Scientist: The target is an Lrp/AsnC ligand binding domain-containing protein from Nitrososphaerota.

Target sequence: MNKAFVLLNVKSGYEDSIKDALKKIRGVTISHAIYGKYDFMITMESSTQDELKIDIFALRKMTGVTSTLSMIVIE

Starting nanobody, numbered sequentially along the chain: QVQLVESGGGLVQAGGSLRLSCAASGSISDFFYVGWYRQAPGKQRELVAVILSTGDTLYADSVEGRSTISSDNAKNTVYLQLSSLKPEDTAVYYCNAYKGSSRYRGESYNYWGQGTQVTVSS

Computed backbone of the complex, before any changes:
Amino acid sequence: MNKAFVLLNVKSGYEDSIKDALKKIRGVTISHAIYGKYDFMITMESSTQDELKIDIFALRKMTGVTSTLSMIVIE
Amino acid sequence: QVQLVESGGGLVQAGGSLRLSCAASGSISDFFYVGWYRQAPGKQRELVAVILSTGDTLYADSVEGRSTISSDNAKNTVYLQLSSLKPEDTAVYYCNAYKGSSRYRGESYNYWGQGTQVTVSS
Repeated sequence: MNKAFVLLNVKSGYEDSIKDALKKIRGVTISHAIYGKYDFMITMESSTQDELKIDIFALRKMTGVTSTLSMIVIE
Repeated sequence: QVQLVESGGGLVQAGGSLRLSCAASGSISDFFYVGWYRQAPGKQRELVAVILSTGDTLYADSVEGRSTISSDNAKNTVYLQLSSLKPEDTAVYYCNAYKGSSRYRGESYNYWGQGTQVTVSS
């Protein structure tokens, strides 16, 4: 199983639309709204590295996402 | 239920070009993304290119600069233009479409075509 943690920042007013869009990405298993430098922490899982790569790419391209930081799990 | 049919494969000389087509039985604007994979004999299937519903594209390093993925929503078709073909590009090319819903039950979220053979001769 291929895993990643992704931190997201979103434009003000896009929080609800981002929550809804995250439900449509197959690899998103858990999302948390958080306090701090980032607005959301996302746990991702995929059966292949290619699927994980596509899903992270899709996260970055969601309307309202201003920045992302991806942390690929190696163990 | 969505069906994907690839076409445009064939035998081509090194340095040549091909355009692969993936025709969908339903609207491609309904998919989260559509992409192309390839599998050479004895190798794992690998990503070639993907186009998101937003129009954003992602390419594998092995084909970047030599490929273009595009969509024609009116024809429910996604194209992969391959150029500067090398013998290493010889593979069966598969179209893949993902219609995202984490609540989906019964049918697979992923749809795959049957593949089209591309053979690049030296």

Colleague: All the structures and effects on binding here come from computation, not from experiment.

Scientist: With the starting nanobody as the reference, what does L58P do? Its L58, in CDR2, rests against the target's K53, I54 and F57.

Colleague: Predicted affinity falls sharply, and no reliable binding pose emerges. Proline lacks leucine's reach and constrains the backbone, so it may disturb both the contact with this target helix and the shape of CDR2.

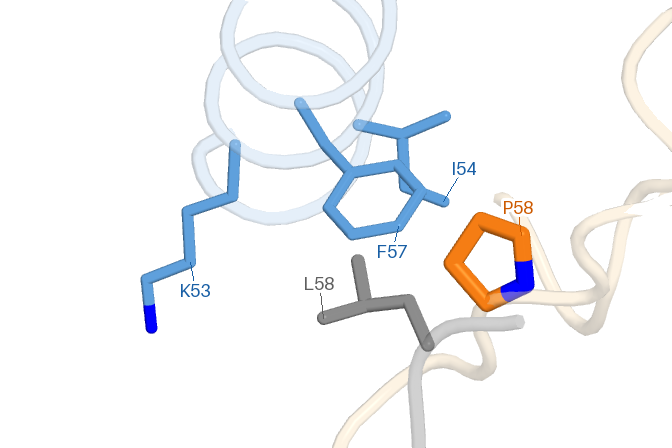
L58P beside target K53, I54 and F57, with the old side chain in gray, the new one in orange and target residues in blue. Only one of the repeated predictions is pictured each time, with dashes for its possible hydrogen bonds; only those that persist from model to model count as bonds in the text.

Scientist: In CDR1, Y33 hydrogen-bonds to the target's R26 and packs against both R26 and I54. How does Y33F fare?

Colleague: It is a poorer predicted binder. Phenylalanine keeps the contact with I54 but loses both interactions with R26. Only the hydroxyl is missing, so that group probably ties the ring to the arginine.

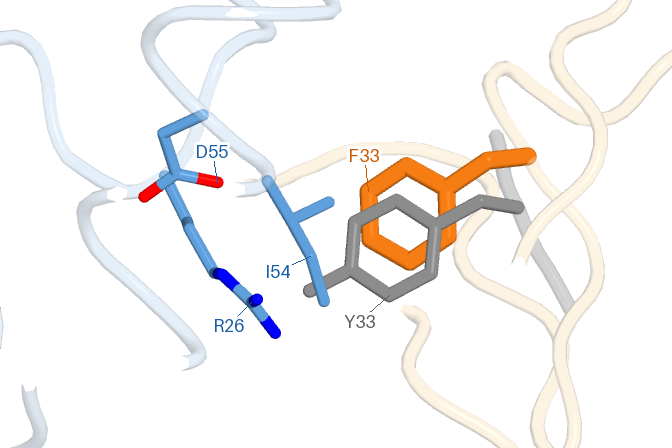
Y33F with target R26, I54 and D55.

Scientist: And Y33L, at that same position between target R26 and I54?

Colleague: Computed binding goes down here too. Leucine only grazes the two residues. Taken together, these variants suggest that the site benefits from both tyrosine's length and its polar tip.

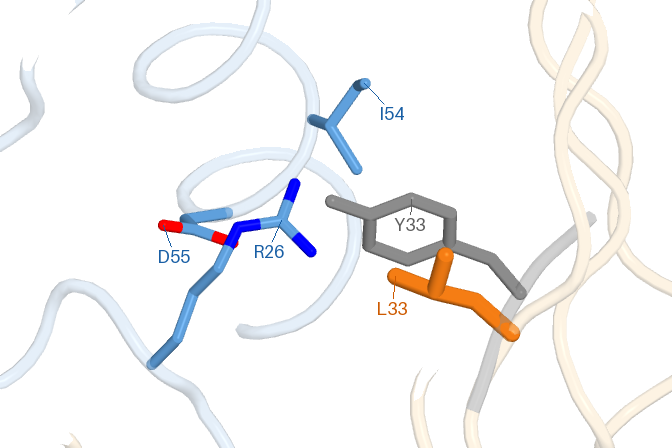
Y33L with target R26, I54 and D55.

Scientist: Y98, in CDR3, lies against target R26 and hydrogen-bonds to the backbone of K24 and R26. What about Y98L?

Colleague: That is predicted to be neutral, so the reference stays. Leucine hardly reaches R26, and the pose shifts: the binder's Y104 meets target K24, while its F32 leaves target I25. The new contact may offset some of the losses.

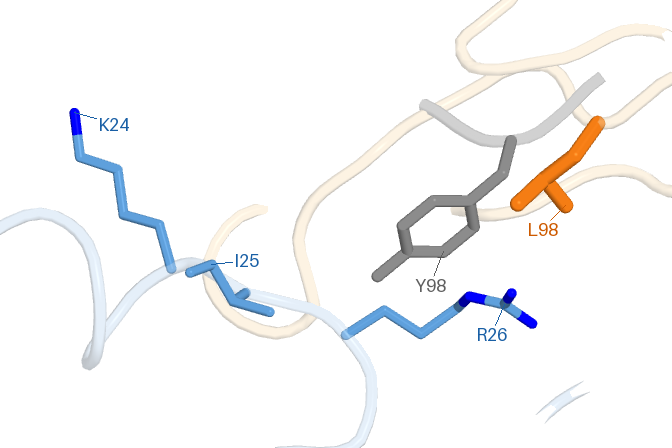
Y98L with target K24, I25 and R26.

Scientist: Back in CDR2, L52 contacts the target's F57, A58 and K61. What happens with L52Y?

Colleague: It is predicted to destabilize the complex severely, leaving no dependable pose. A plausible reading is that a long, rigid ring cannot fit where leucine sits against the helix.

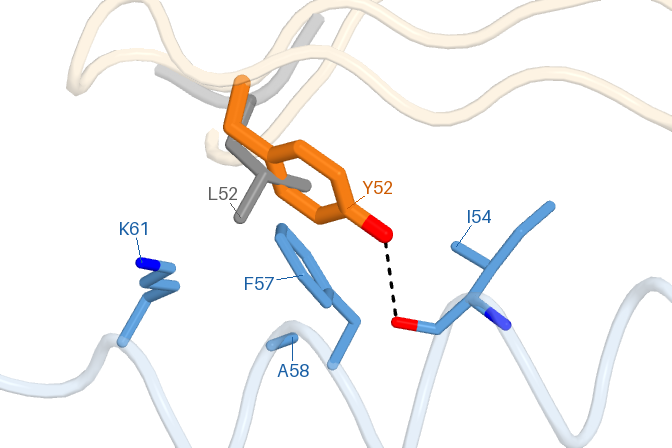
L52Y with target I54, F57, A58 and K61.

Scientist: L58I swaps the leucine against target K53, I54 and F57 for its isomer. What is the prediction?

Colleague: A far poorer predicted binder, again without a trustworthy pose. Isoleucine is similarly hydrophobic but branches closer to the backbone. Alongside the proline result, this suggests that leucine's particular shape matters.

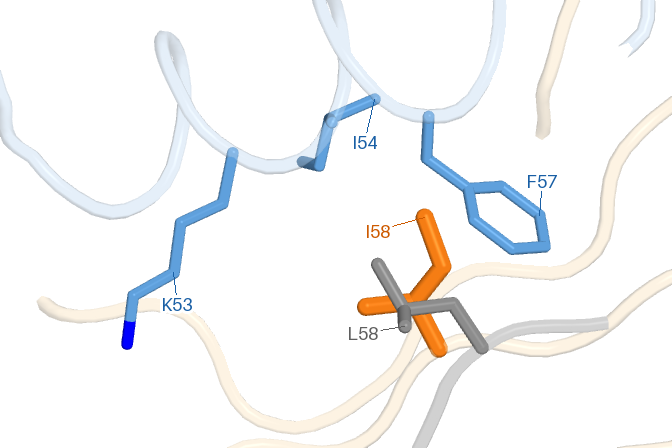
L58I with target K53, I54 and F57.

Scientist: Next door, the binder's T57 just brushes the target's F57. Does T57D change anything?

Colleague: Computed binding holds steady, and the mutation is not kept. Aspartate makes the same glancing contact, so this side chain probably lies far enough out to tolerate a charge.

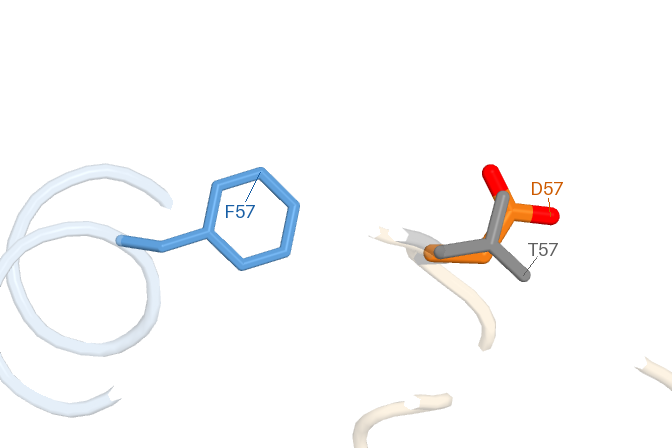
T57D with target F57.

Scientist: G100, in CDR3, makes only faint contact with target K24. What does G100K do?

Colleague: Predicted affinity rises, and this variant becomes the reference. The new lysine packs against K24. Although both are positively charged, their long hydrocarbon stems can touch while the tips point apart, which may supply contact surface that glycine cannot.

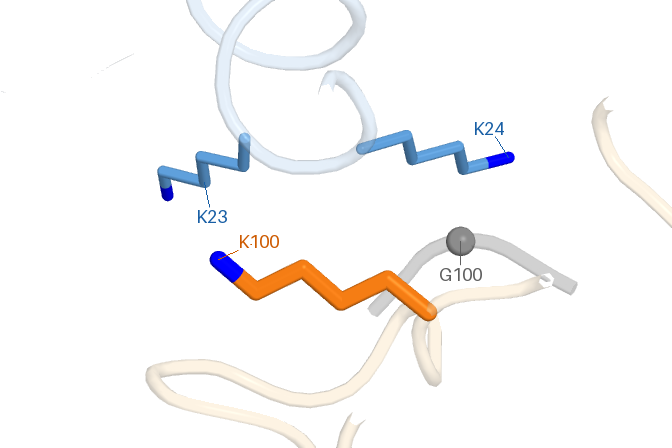
G100K with target K23 and K24.

Scientist: Further along CDR3, R103 has no consistent partner on the target. How about reversing its charge with R103E?

Colleague: Predicted affinity is essentially unchanged, so the reference keeps R103. The glutamate only skims target K23. The binder's K100 trades its packing on K24 for a hydrogen bond to the K23 backbone, and its Y104 gains contacts with target L22 and V28. Those changes bring no clear net benefit.

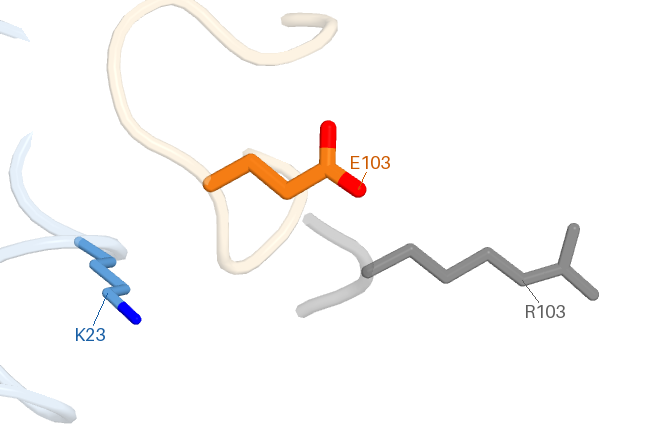
R103E with target K23, the old binder overlaid on the new pose.

Scientist: Suppose R103E comes together with Y98F and S101D. In the reference, Y98 leans on target R26, while neither S101 nor R103 holds a lasting contact.

Colleague: The combination is a better predicted binder, and all three mutations enter the reference. F98 still leans on R26, and D101 and E103 lightly touch target K23. The binder's K100 bonds to the K23 backbone, and its Y104 reaches target L22 and V28. Added negative charge may suit this lysine-rich edge. However, R103E alone makes those same K100 and Y104 contacts without a predicted gain, so neither they nor any single mutation can take the credit.

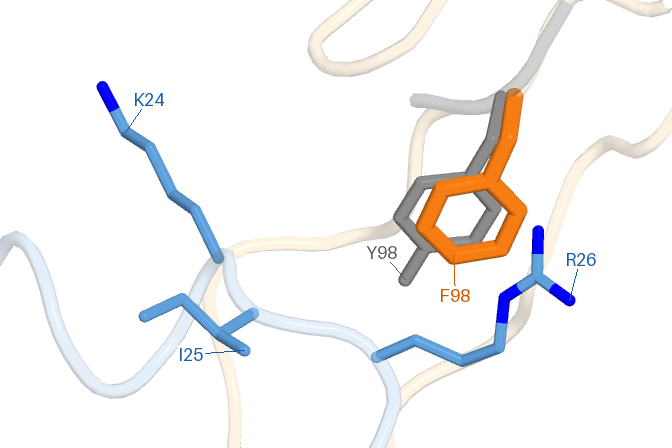
Y98F with target K24, I25 and R26.

Scientist: What about F32Y, T57N and D101F together? F32, in CDR1, sits against target I25 and A58, while T57 grazes target F57 and D101 grazes target K23.

Colleague: The set is predicted to be deleterious. Y32 keeps its packing and adds a hydrogen bond to target D55, N57 remains peripheral, and F101 settles against target K24 and R26. But the pose moves, the binder's K100 loses its contacts with K23 and K24, and its S102 comes off K24. Those losses may outweigh the additions, though the responsible mutation is unclear.

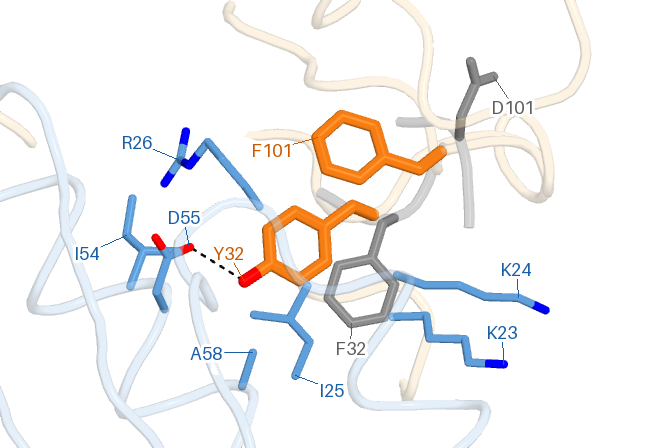
F32Y and D101F with target K23, K24, I25, R26, D55 and A58.

Scientist: Now take Y33N, N96Y and E103F. In this reference, Y33 contacts target I54 and A58 and hydrogen-bonds to D55. In CDR3, N96 brushes target R26 and E103 brushes target K23.

Colleague: Computed binding goes down. N33 scarcely reaches I54, F103 finds no stable partner, and the binder's Y104 loses target L22, K23 and V28. That is despite new hydrogen bonds from Y96 and N110 to target R26, and a salt bridge from the binder's D56 to target K61. Losing Y33 fits the earlier declines at that position, but the three effects cannot be separated.

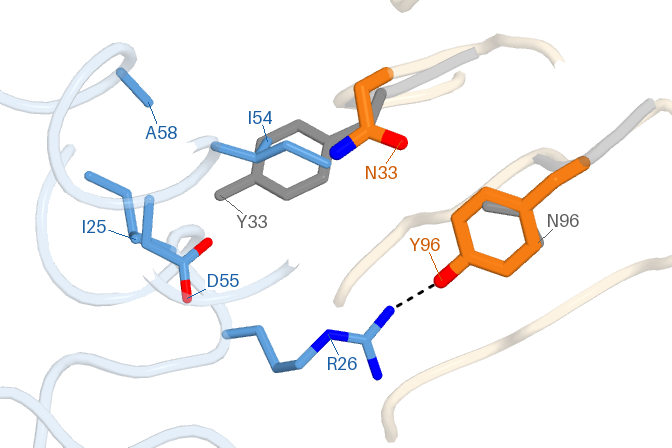
Y33N and N96Y with target I25, R26, I54, D55 and A58.

Scientist: The binder's S53, in CDR2, makes no regular contact with the target. What does S53T do?

Colleague: It is predicted to be neutral and is not carried forward. Threonine also stays clear of the target, which likely explains why the extra methyl matters little. Elsewhere, the binder's F32 picks up target K24.

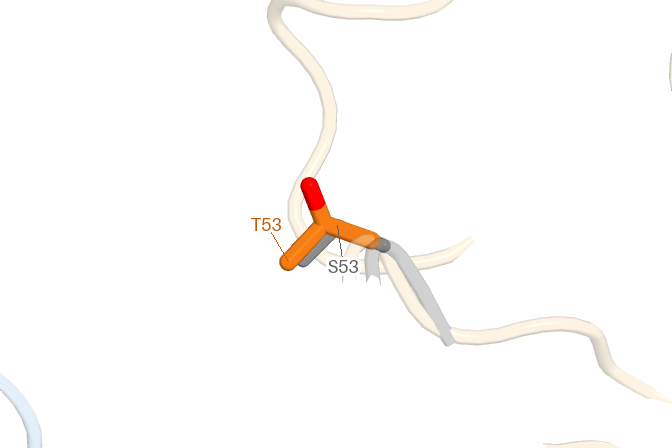
S53T, with no target residue near enough to draw.

Scientist: N110, near the end of CDR3, is just within reach of target R26. And N110D?

Colleague: It is predicted to stabilize the complex, giving a new reference. Aspartate forms a salt bridge with R26. It is about the size of asparagine, so the complementary charge is the likely reason. Meanwhile, target K24 gains contact with the binder's F32 and loses it with K100.

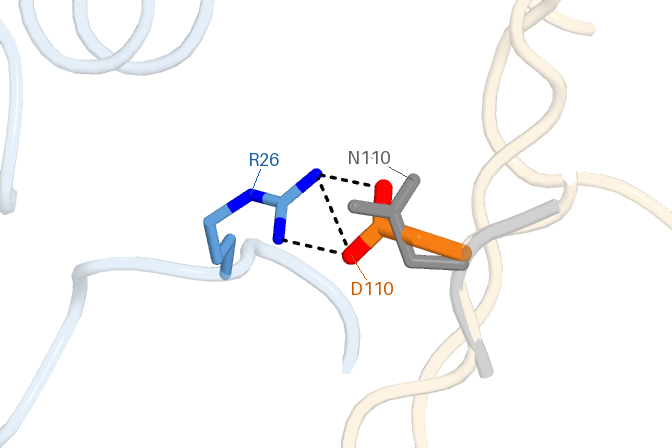
N110D with target R26.

Scientist: The binder's L52 now rests on target F57 and A58. How does L52H compare?

Colleague: Predicted affinity falls steeply, and no convincing pose is found. Histidine is smaller than tyrosine, so bulk alone may not explain the two results. Both put a flat ring with polar atoms on a patch that seems to prefer an aliphatic side chain.

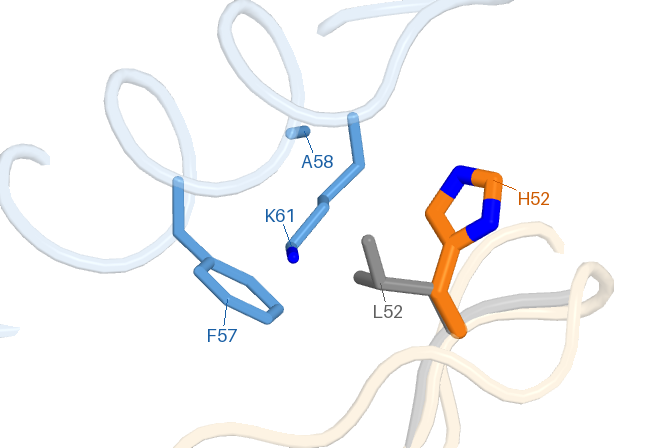
L52H with target F57, A58 and K61, the variant overlaid on the earlier design's pose.

Scientist: Y59, also in CDR2, has a marginal contact with target K53. What comes of Y59D?

Colleague: Computed binding stays about level, and the reference stands. The aspartate forms no steady contact, and the binder's L58 loses its packing against target I54. An opposite charge apparently offers little if it cannot reach the lysine.

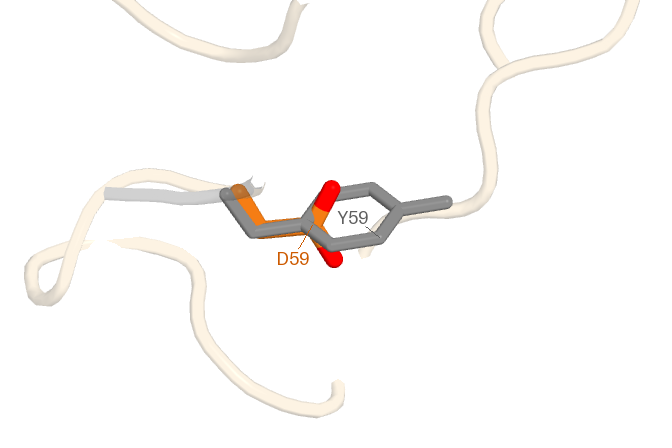
Y59D, with no target residue near enough to draw.

Scientist: S108, in CDR3, sits at the fringe of target R26. What happens with S108F?

Colleague: Computed binding goes down a great deal. Phenylalanine does pack against R26, but the binder's K100 loses that residue, S102 loses target K24, and Y104 loses target L22. The ring probably crowds out contacts that hold the rest of the loop in place.

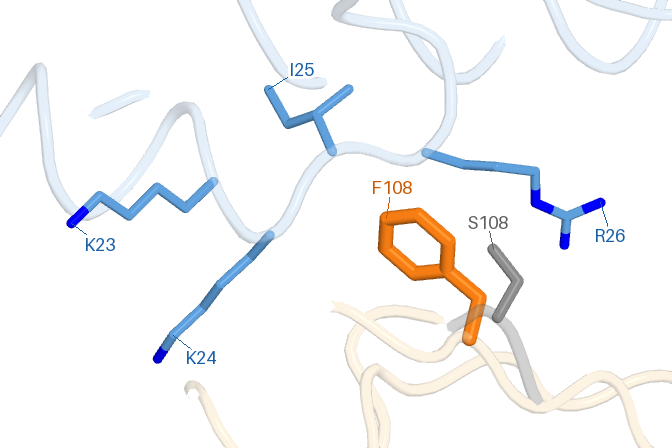
S108F with target K23, K24, I25 and R26.

Scientist: Consider F98Q, Y104E and R105H, all in CDR3. F98 lies against target R26. Y104 covers target L22, K23, V28, T29 and I30 and hydrogen-bonds to S31. R105 touches target T29 and forms a salt bridge with E45.

Colleague: This is a much poorer predicted binder. Q98 keeps the R26 contact and adds a hydrogen bond, but E104 merely skims K23 and H105 has no lasting partner. The binder's F32 also loses target K24, its Y33 loses a hydrogen bond to R26, and its K100 comes off R26. Removing the broad tyrosine contact and the salt bridge is the likeliest cause, although no variant tests either separately.

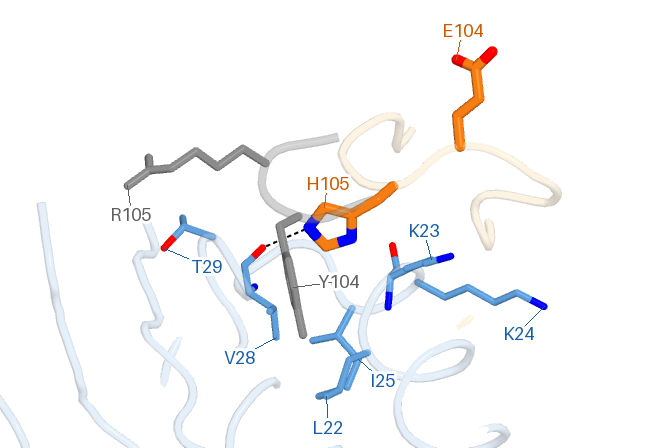
Y104E and R105H with target L22, K23, K24, I25, V28 and T29, the old binder overlaid on the new pose.

Scientist: Which design comes out best overall?

Colleague: The reference carrying Y98F, G100K, S101D, R103E and N110D. It is a far better predicted binder than the starting nanobody, and its interface is modelled with confidence.

Final sequence: QVQLVESGGGLVQAGGSLRLSCAASGSISDFFYVGWYRQAPGKQRELVAVILSTGDTLYADSVEGRSTISSDNAKNTVYLQLSSLKPEDTAVYYCNAFKKDSEYRGESYDYWGQGTQVTVSS

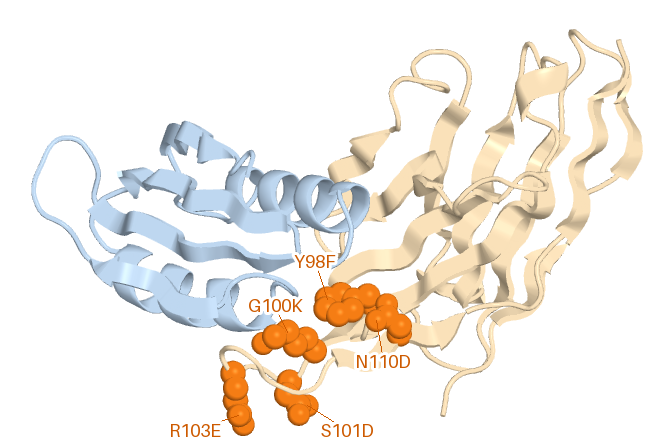
The final complex, with the target in pale blue, the binder in pale orange and side chains that differ from the start as orange spheres.

Scientist: So what does this target want from a binder?

Colleague: Against the target helix bearing I54, F57 and A58, the predictions favor leucines at binder positions 52 and 58. The binder's L47, V50 and D56 accompany them, the last pairing with target K61, though none of these three is varied.

Around target K23 to R26, they favor tyrosine at binder position 33, lysine over glycine at 100, and aspartate at 110 to pair with R26. The binder's F32 and F98 add packing, with position 98 tolerating some change. Its Y104 spreads over target L22 and V28 to S31, and its R105 pairs with E45. Both look worth keeping, although that evidence comes from combined mutations.

The predictions argue against polar rings at binder position 52, proline or isoleucine at 58, replacing Y33, and a bulky ring at 108. Peripheral binder positions 53, 57 and 59 accept the tested changes without benefit. Across the interface, the predictions favor new contacts that match the target's charge and shape while preserving most of the packing already there.